# Reading a nanobody interface, substitution by substitution

The target is a DUF3108 domain-containing protein from Desulfobacterales, or possibly one domain of it. The site combines a stretch of strand, part of a helix and several loops, offering charged side chains, aromatic rings and exposed backbone.

Target sequence: MFLGMHYAPAPAYSKIIPFVPGEKLEYAFRWKNIPAGSVQLEILPVKTFKDEQVYHFVLTAKTNKYIDKLYKVRDRIDAYADISMTRTVHYQKKQRGGRERNEVVAFDWPNNQAQYSNFGQKKEPIAVVDGSFDPLSAFYYSRTMDFEDGGQFECPITNGKKNGVGRLYVVGRETITLADGKTYDTYRLEPELNQFGGVFNKSNDATLQLWVTTDSKRIPVRIHSKVRVGHFIGELVSATGTQ

Starting nanobody: DVQLVESGGGLVQAGGSLRLSCAASGFTFSNYNMYWGRQAPGKGREWVSGIEPGGNRRAYASSVKGRFTISRDNAKNTLYLQMNNLKPEDTALYYCVKTDQPNSLYLGRRNVKGYWGQGTQVTVSS

Backbone model:
């Protein structure tokens, strides 16, 4: 019985949410066709954050033991978005490897502000656009979209240090076969997030493509990133808790 | 009781621009996704663009990508469509649309149900 002040009156419309807590997606990544590591996307149980019910999205990424000798990656992102998928509520990114970070973005929506910190060292809050998502929550928000006739989608994005407009272009529909032989009917998508920091922001040759299933679940099955040092290809190897 | 009144159409040469407006009344405008649709001569109605209540999440048909911009002013209960680099294929009667259907920025051909205004004619000459 959760009749309380966390649950504001619903608007006249609500999104159809194609994912539930317990969903876990696992990806094998290759660099120049060499096994490089893994990524896991998981949705943990809904939790209460400052009187609001939120989804809890988790991304973990790690390099394998051979790539560790060149550059070790041990990253975790925790993103929290309201259960109506209208905005990010909290964001944390931890990097433990060749690069160390403990970044937090705290959102103050009554004042439309976000405050970034790294290892507890706070920067001045910045103004944020109402309805902004962090990049991980924006990815999950994109699964609520309908891609059948193509088009372009725009969404305000922030990393707590700067804001921008995330764009998602629907390129087309195609059937693809992954390295493990499994075949999927997919939409091929081109997200554009160049205005945000990181490796993609310093390269004019960065491209990102995403293949998601055409069914109502919109499961990403292939991720292709072309960066200055070559191609990274991530492919789905396990999907559990999908509904 | 729902009323949607479009304006701003006209005759324009290819490559030109127009800005459409839609005055809305009879409902709480700021609570709803709003849409532009159009109907070309001899064709069915089609979705052009959609915008969420907050005005910051938007979607566009691929045929208008990069040329059209949807916006809204919730204080004035008004929806806008800025149309740039117009082509003869954009010739159509343009409609403002409100729907009671589940919340998606994409209406599609099968989602033509809802409240459609009277429309405003846009004619693009070559």
């Amino acid at each position: 019985m959760f009749l309380g002040m966390h649950y504001a009156p619903a608007p006249a419309y609500s999104k159809i949410i194609p994912f539930v807590p317990g969903e876990k997606l696992e990806y094998a990544f290759r660099w120049k066709n060499i096994p490089a590591g893994s990524v896991q996307l998981e949705i943990l149980p809904v939790k209460t954050f400052k009187d609001e019910q939120v989804y809890h999205f988790v991304l973990t990424a790690k390099t394998n033991k051979y790539i560790d000798k060149l550059y070790k990656v041990r990253d975790r992102i925790d993103a929290y978005a309201d259960i109506s998928m209208t905005r990010t509520v909290h964001y944390q990114k931890k990097q433990r490897g060749g690069r160390e970070r403990n970044e937090v973005v705290a959102f103050d929506w009554p004042n439309n502000q976000a405050q970034y910190s790294n290892f507890g060292q706070k920067k001045e809050p910045i103004a944020v656009v109402d309805g902004s998502f962090d990049p991980l929550s924006a990815f999950y928000y994109s699964r609520t979209m309908d891609f059948e006739d193509g088009g372009q989608f725009e969404c305000p994005i922030t990393n707590g240090k700067k804001n921008g407009v995330g764009r998602l272009y629907v390129v087309g529909r195609e059937t693809i076969t992954l390295a493990d032989g499994k075949t999927y009917d997919t939409y091929r998508l081109e997200p554009e997030l160049n205005q945000f920091g990181g490796v993609f922001n310093k390269s004019n040759d960065a491209t990102l493509q995403l293949w998601v299933t055409t069914d109502s679940k919109r499961i990403p099955v292939r991720i292709h990133s072309k960066v200055r040092v070559g191609h990274f290809i991530g492919e789905l190897v396990s999907a559990t808790g999908t509904q | 009781d729902v009323q949607l009144v479009e304006s701003g159409g006209g005759l324009v040469q290819a490559g030109g621009s127009l800005r459409l407006s839609c005055a809305a009344s009879g409902f709480t405008f700021s609570n709803y996704n709003m849409y532009w649709g159009r109907q070309a001569p001899g064709k069915g109605r089609e979705w052009v663009s959609g915008i969420e209540p907050g005005g910051n999440r938007r979607a566009y048909a691929s045929s208008v990508k990069g040329r059209f911009t949807i916006s809204r002013d919730n204080a004035k209960n008004t929806l806008y469509l800025q149309m740039n680099n117009l082509k003869p294929e954009d010739t159509a009667l343009y409609y403002c649309v409100k729907t009671d259907q589940p919340n998606s920025l994409y209406l599609g051909r099968r989602n033509v149900k809802g409240y459609w205004g009277q429309g405003t004619q846009v004619t693009v000459s070559s």

Numbering runs sequentially along each chain and follows no antibody scheme. All structures and binding outcomes here are computational predictions, and none has been measured.

At the outset, the binder's CDR2 loop and neighbouring framework lie along the target's Gln152 to Pro156 strand. CDR1 meets target Ala12 and Tyr13, while CDR3 reaches Tyr13, Ser14, Ile16, Asp146 and Glu148. Each mutant is built on the best design so far, the incumbent, and compared with it.

## Methionine in place of Arg58, serine in place of Thr99

Are these substitutions a help, a hindrance or neither? A severe predicted hindrance. The binder's Arg58, in CDR2, pairs backbones with target Glu154 and forms a salt bridge to it, whereas Thr99 in CDR3 has no steady contact. The mutant cannot be placed reliably on the target. Methionine's lack of charge is a plausible cause, though the pair cannot be separated.

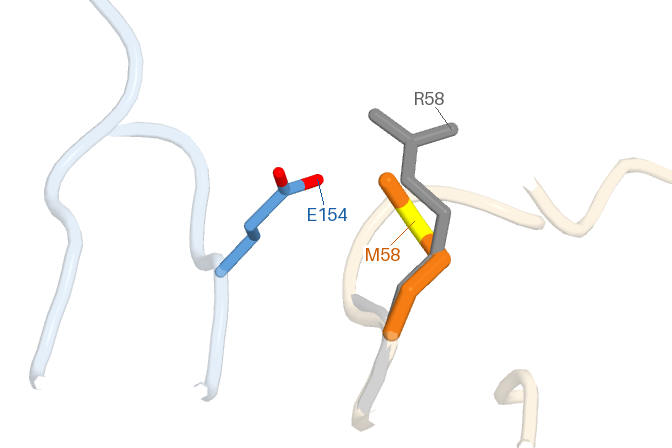
Methionine in place of Arg58, overlaid on the earlier pose near Glu154, with the old side chain gray, the new one orange and target residues blue. Only one of the repeated predictions is pictured each time, with dashes for its possible hydrogen bonds; only those that persist from model to model count as bonds in the text.

## Glycine in place of Leu107, lysine in place of Arg110

What does this CDR3 pair do to binding? The prediction is favourable, and the mutant becomes the incumbent. Leu107 has no steady contact, and glycine there brushes target Asp146. Lysine gives up Arg110's salt bridge to target Glu148, and binder Asn103 loses its packing against target Tyr13 and Ser14. Those losses hardly explain a gain. Glycine may let the loop settle better, but neither substitution can be credited alone.

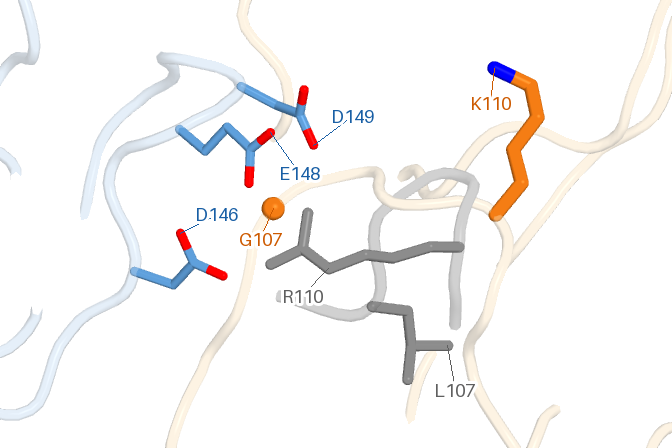
Glycine in place of Leu107 and lysine in place of Arg110, with target Asp146, Glu148 and Asp149.

## Asparagine in place of Tyr32

Is this mutant worth synthesizing for tighter binding? Likely so: predicted binding improves, and it takes over as incumbent. By now the CDR1 tyrosine only skims target Pro9 and Ala12, and asparagine just reaches Tyr13. Elsewhere, binder Leu105 gains a backbone hydrogen bond with target Asp146. Removing an underused ring may allow CDR3 to sit better.

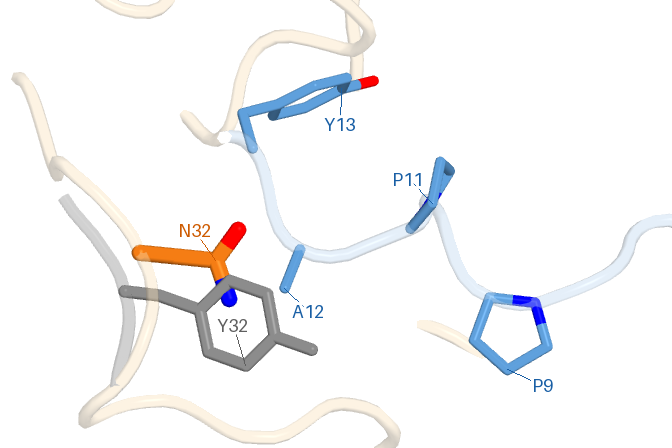
Asparagine in place of Tyr32, beside target Pro9, Ala12 and Tyr13.

## Histidine in place of Arg58, tryptophan in place of Lys98

Would this pair be a step backward? Yes, a long one by prediction, with no dependable binding arrangement. Histidine is shorter than arginine and mostly neutral, a poor replacement in the salt bridge to target Glu154. But tryptophan also adds bulk in CDR3, where Lys98 only grazes target Tyr13, so either could be responsible.

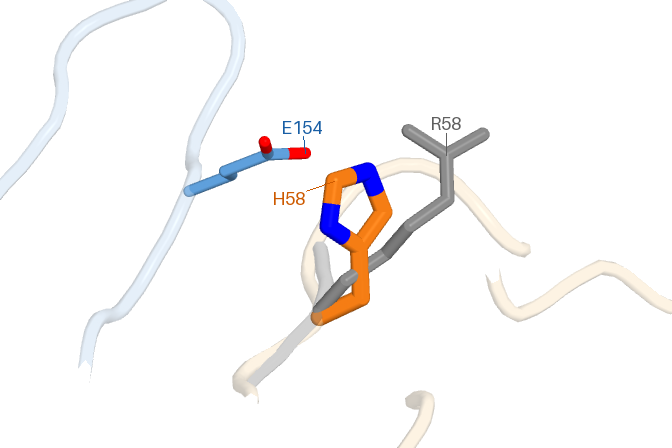
Histidine in place of Arg58, overlaid on the earlier pose beside target Glu154.

## Proline in place of Asp100

Does proline help here, hinder, or do neither? It is predicted to hinder. The binder's Asp100, in CDR3, lightly touches target Tyr13, and proline keeps no steady contact, although binder Tyr60 gains packing against target Gln152. So small a loss explains little, and aspartate may instead support the loop's shape.

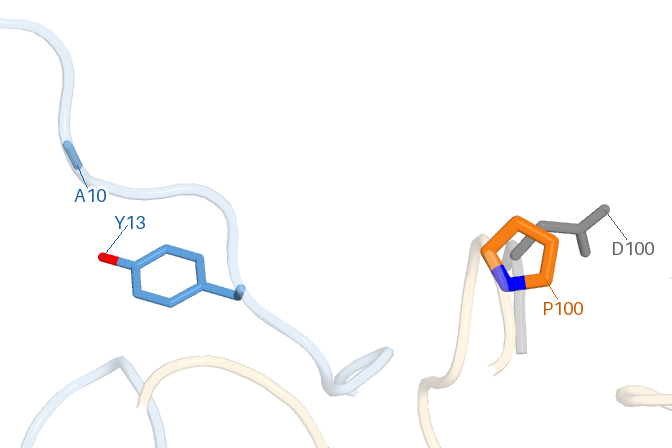
Proline in place of Asp100, with target Ala10 and Tyr13.

## Histidine in place of Gly107

How does histidine here affect binding? Unfavourably, in the model. Glycine only skirts the target, while histidine hydrogen-bonds to the backbone of Asp146 and Gly150 and presses against Phe147, Asp149, Gly150 and Phe153. Yet binder Leu105 loses its hold on target Asp146 and Phe153, and binder Glu52 its packing on Tyr141. The larger side chain seems to win contacts by displacing more useful ones.

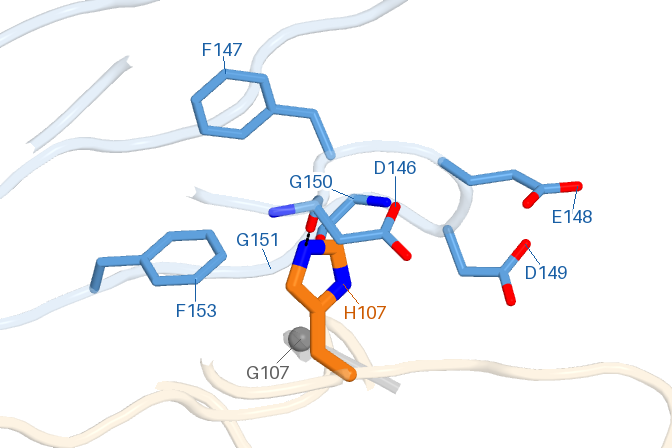
Histidine in place of Gly107, among target Asp146, Phe147, Asp149, Gly150 and Phe153.

## Serine in place of Arg57

Would this mutant repay making? No, it is expected to bind far worse, and the model finds no trustworthy placement. Arg57 in CDR2 hydrogen-bonds to target Tyr141 and the backbone of Thr86 and Gly131, while lying against Thr86, Phe133, Tyr141 and Cys155. Serine avoids a like charge near target Lys15, but is presumably too short to maintain that network.

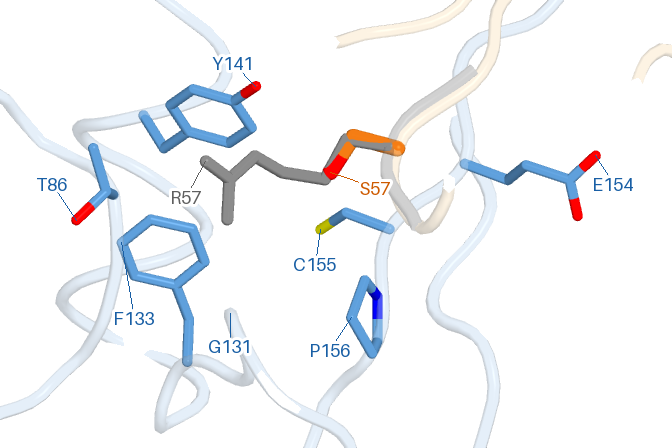
Serine in place of Arg57, with target Thr86, Gly131, Phe133, Tyr141 and Cys155.

## Tyrosine in place of Arg57

Would a ring at this position set the binder back? Yes, predicted binding worsens greatly, again without a reliable complex. Tyrosine has bulk and a hydroxyl, but lacks arginine's flexible stem and broad hydrogen-donating tip. Together with serine, it suggests that the pocket by target Thr86 and Gly131 needs both reach and suitably placed donors.

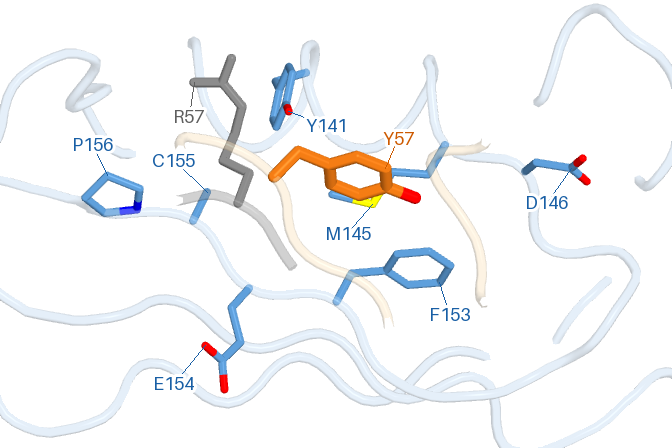
Tyrosine in place of Arg57, near target Tyr141, Phe153 and Cys155.

## Tyrosine in place of Arg58, asparagine in place of Asp100

What is the verdict on this pair? A major computed hindrance, leaving the binder's position uncertain. Tyrosine cannot supply the salt bridge to target Glu154, and asparagine removes a CDR3 charge near Tyr13. Every mutant so far that lacks Arg58 fares very badly, which implicates the arginine, although each carries a second substitution.

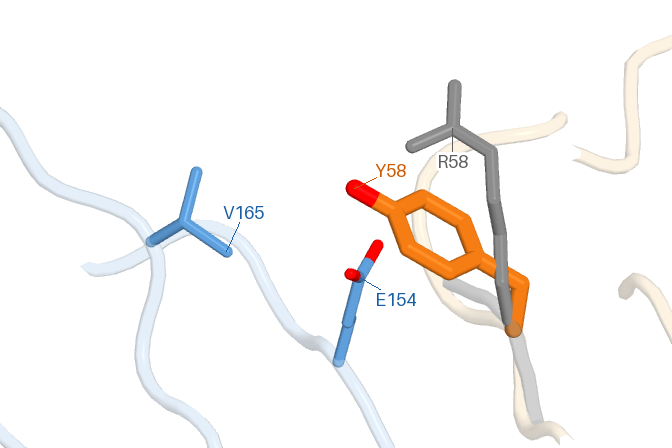
Tyrosine in place of Arg58, overlaid on the earlier pose with target Glu154 and Val165.

## Glycine in place of Asn103, isoleucine in place of Leu105

What effect do these CDR3 substitutions have? Predicted binding suffers badly. Asn103 skims target Ser14, Lys15 and Ile16, and glycine retains only a touch on Ser14. Isoleucine loses both Leu105's backbone bond to Asp146 and its packing on Phe153. Binder Tyr106 picks up that ring, but Glu52 and Arg57 lose packing on target Tyr141 and Phe133 respectively. Isoleucine's branching near the backbone may distort the loop, though glycine could too.

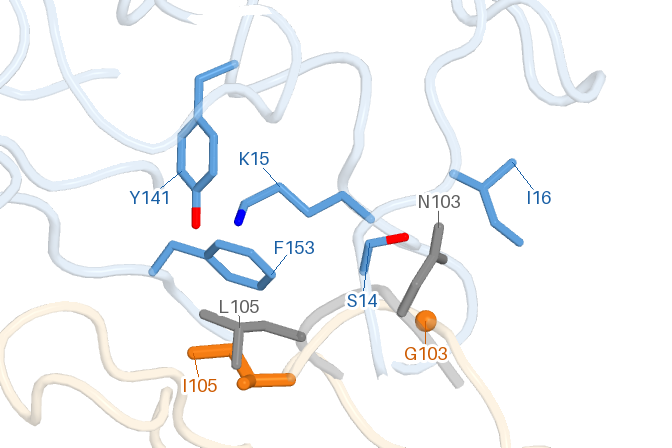
Glycine in place of Asn103 and isoleucine in place of Leu105, with target Ser14, Lys15, Ile16 and Phe153.

## Glycine in place of Asn31

Is this CDR1 mutant one to synthesize? No, its modelled binding is weaker. Either residue makes only glancing contact with target Tyr13. Farther away, binder Lys65 gains packing on target Gln152, but Leu105 lets go of Asp146 and Phe153, and Glu52 stops packing on Tyr141. The harm appears indirect, perhaps through a shift in how the binder sits.

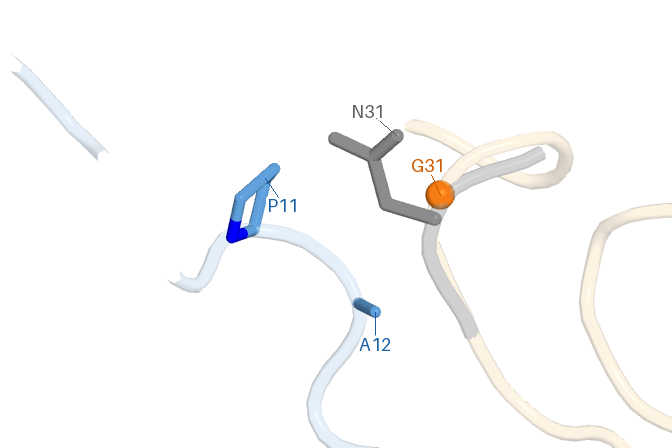
Glycine in place of Asn31, near target Pro11 and Ala12.

## Glycine in place of Tyr106

Is removing this ring a step backward? No, a predicted step forward, and the mutant becomes the incumbent. The CDR3 tyrosine rests against target Asp146, whereas glycine makes only light contact with Asp146 and Phe153. Contacts do not account for the gain. Glycine may permit a turn that fits closely against the target.

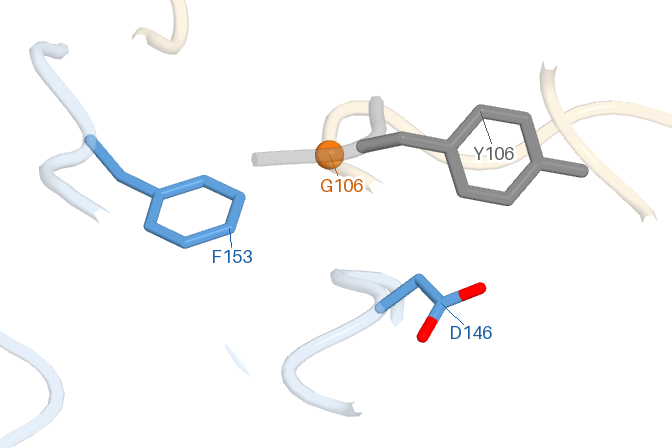
Glycine in place of Tyr106, beside target Asp146 and Phe153.

## Isoleucine in place of Asp100

Help, hindrance or neither? A hindrance, the model says. Isoleucine drops aspartate's faint contact with target Tyr13. Binder Arg109 gains a salt bridge to target Glu148, but Ser104 comes away from Met145. As with proline, a nonpolar residue here may leave CDR3 less well arranged.

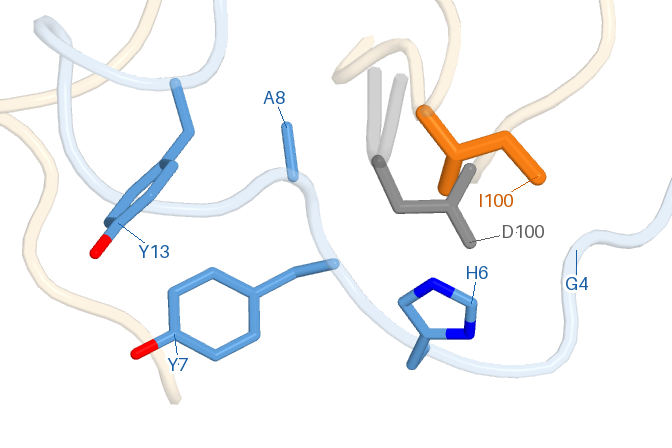
Isoleucine in place of Asp100, with target His6, Tyr7, Ala8 and Tyr13.

## Methionine in place of Leu105, aspartate in place of Gly108

How does binding respond to this CDR3 pair? It is predicted to suffer. Methionine still leans on target Phe153, but the backbone bond to Asp146 disappears. Gly108's backbone hydrogen bond to target Asp149 dwindles to a light touch with aspartate, which also brings like charges together. Either loss could explain the result.

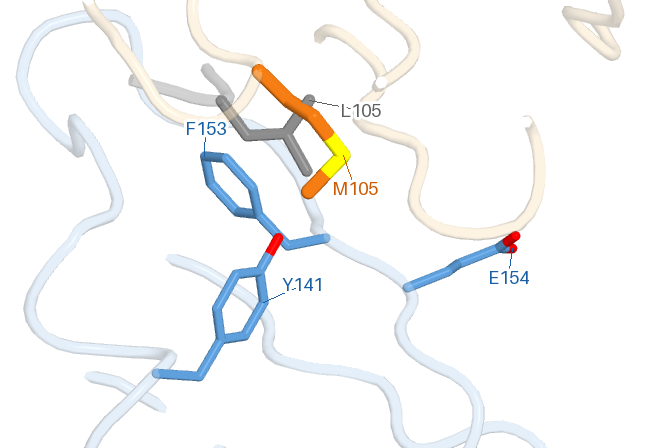
Methionine in place of Leu105, with target Tyr141, Phe153 and Glu154.

## Phenylalanine in place of Glu52

Does this mutant merit synthesis? No, it is predicted to bind much worse. Glu52 in CDR2 forms a salt bridge with target Lys15 and both hydrogen-bonds to and nestles against Tyr141. Phenylalanine merely grazes Tyr141, while binder Pro102 and Ser104 lose their contacts with target Ile16 and Thr144. This spot appears to need a carboxylate's charge and hydrogen bonding.

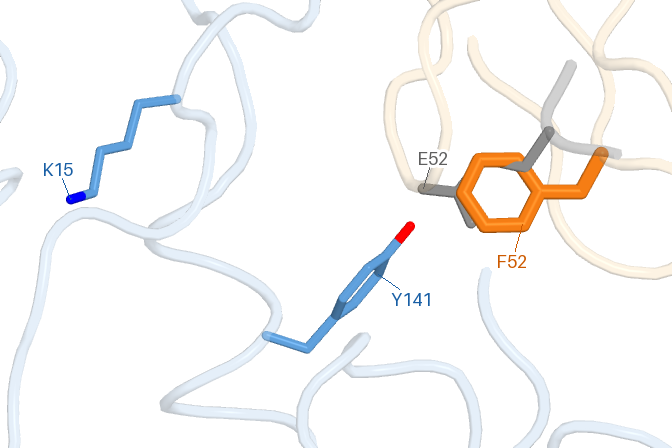
Phenylalanine in place of Glu52, beside target Lys15 and Tyr141.

## Valine in place of Thr99

Would valine be a step backward? More like standing still: computed binding is about the same, and the incumbent stays. Threonine's slight contact with target Tyr13 vanishes, while binder Asn31 gains packing on Ala12, and Glu52 and Pro53 on Tyr13. Valine has nearly threonine's shape, suggesting the hydroxyl matters little.

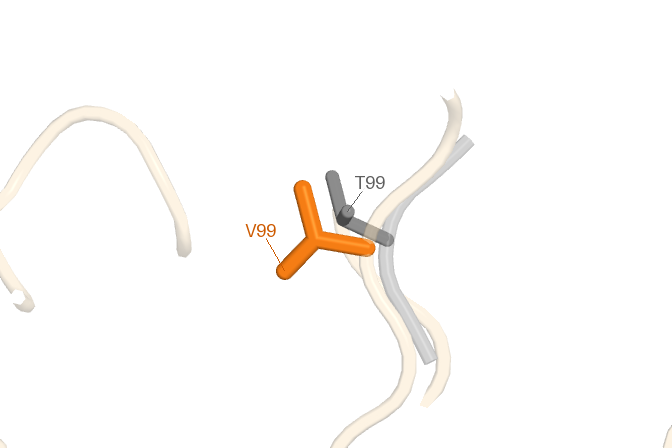
Valine in place of Thr99, with no target residue near enough to draw.

## Asparagine in place of Gly106

Does asparagine help, hinder or leave binding alone? It is predicted to hinder greatly. Where glycine only brushes the target, asparagine hydrogen-bonds to the Asp146 backbone and lies against Phe153, and binder Asn31 and Pro53 gain contacts around target Tyr13. However, binder Pro102, Ser104 and Leu105 lose their links to target Ile16, Thr144 and Asp146. Since tyrosine also trails glycine here, the loop may fit best without a side chain.

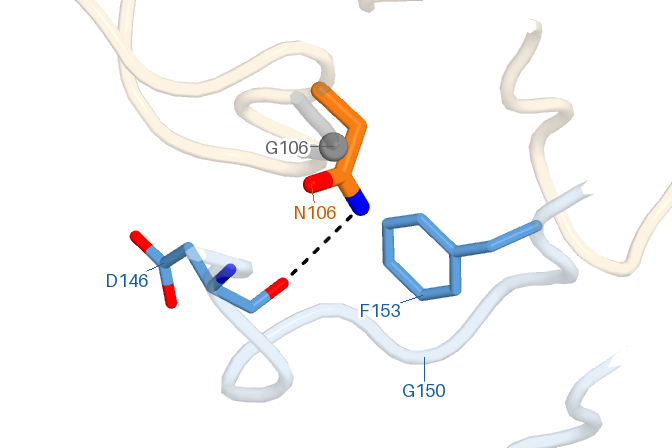
Asparagine in place of Gly106, with target Asp146, Gly150 and Phe153.

## The resulting design

The best design overall carries asparagine in place of Tyr32, glycine in place of both Tyr106 and Leu107, and lysine in place of Arg110. It is predicted to bind far better than the starting nanobody, with a confidently modelled interface.

Final sequence: DVQLVESGGGLVQAGGSLRLSCAASGFTFSNNNMYWGRQAPGKGREWVSGIEPGGNRRAYASSVKGRFTISRDNAKNTLYLQMNNLKPEDTALYYCVKTDQPNSLGGGRKNVKGYWGQGTQVTVSS

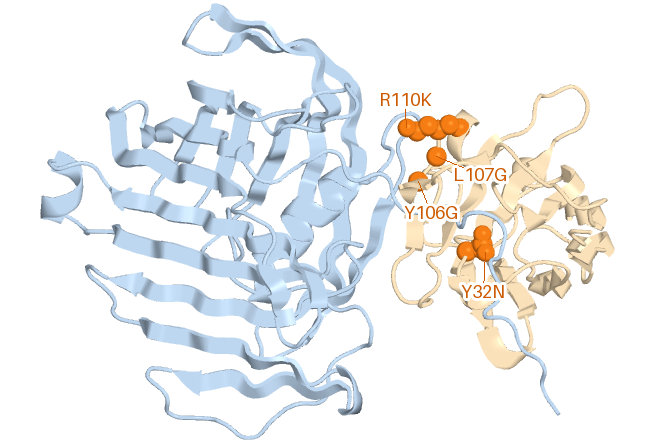
The final complex, with the target pale blue, the binder pale orange and side chains that differ from the start as orange spheres.

## What this target wants from a binder

The predictions favor an intact CDR2. That means a carboxylate at binder position 52 for target Lys15 and Tyr141, and arginine at 57 to reach the Thr86 and Gly131 backbone. Arginine probably belongs at 58 too, facing Glu154, though it is never changed alone. Binder Asn56, Ala59 and Tyr60, also never varied, extend the contact along the target's strand.

In CDR3, they favor a close backbone fit: binder Ser104 bonded to target Thr144, Leu105 to Asp146 with its side chain on Phe153, and Gly108 to Asp149. Glycine is preferred at 106 and 107, and aspartate over proline or isoleucine at 100, while 99 tolerates valine. In CDR1, asparagine is favored over glycine at 31 and over tyrosine at 32.

They argue against trading CDR2's charged residues for rings or short side chains, and against adding side chains at 106 or 107, where new contacts come at the expense of the surrounding loop.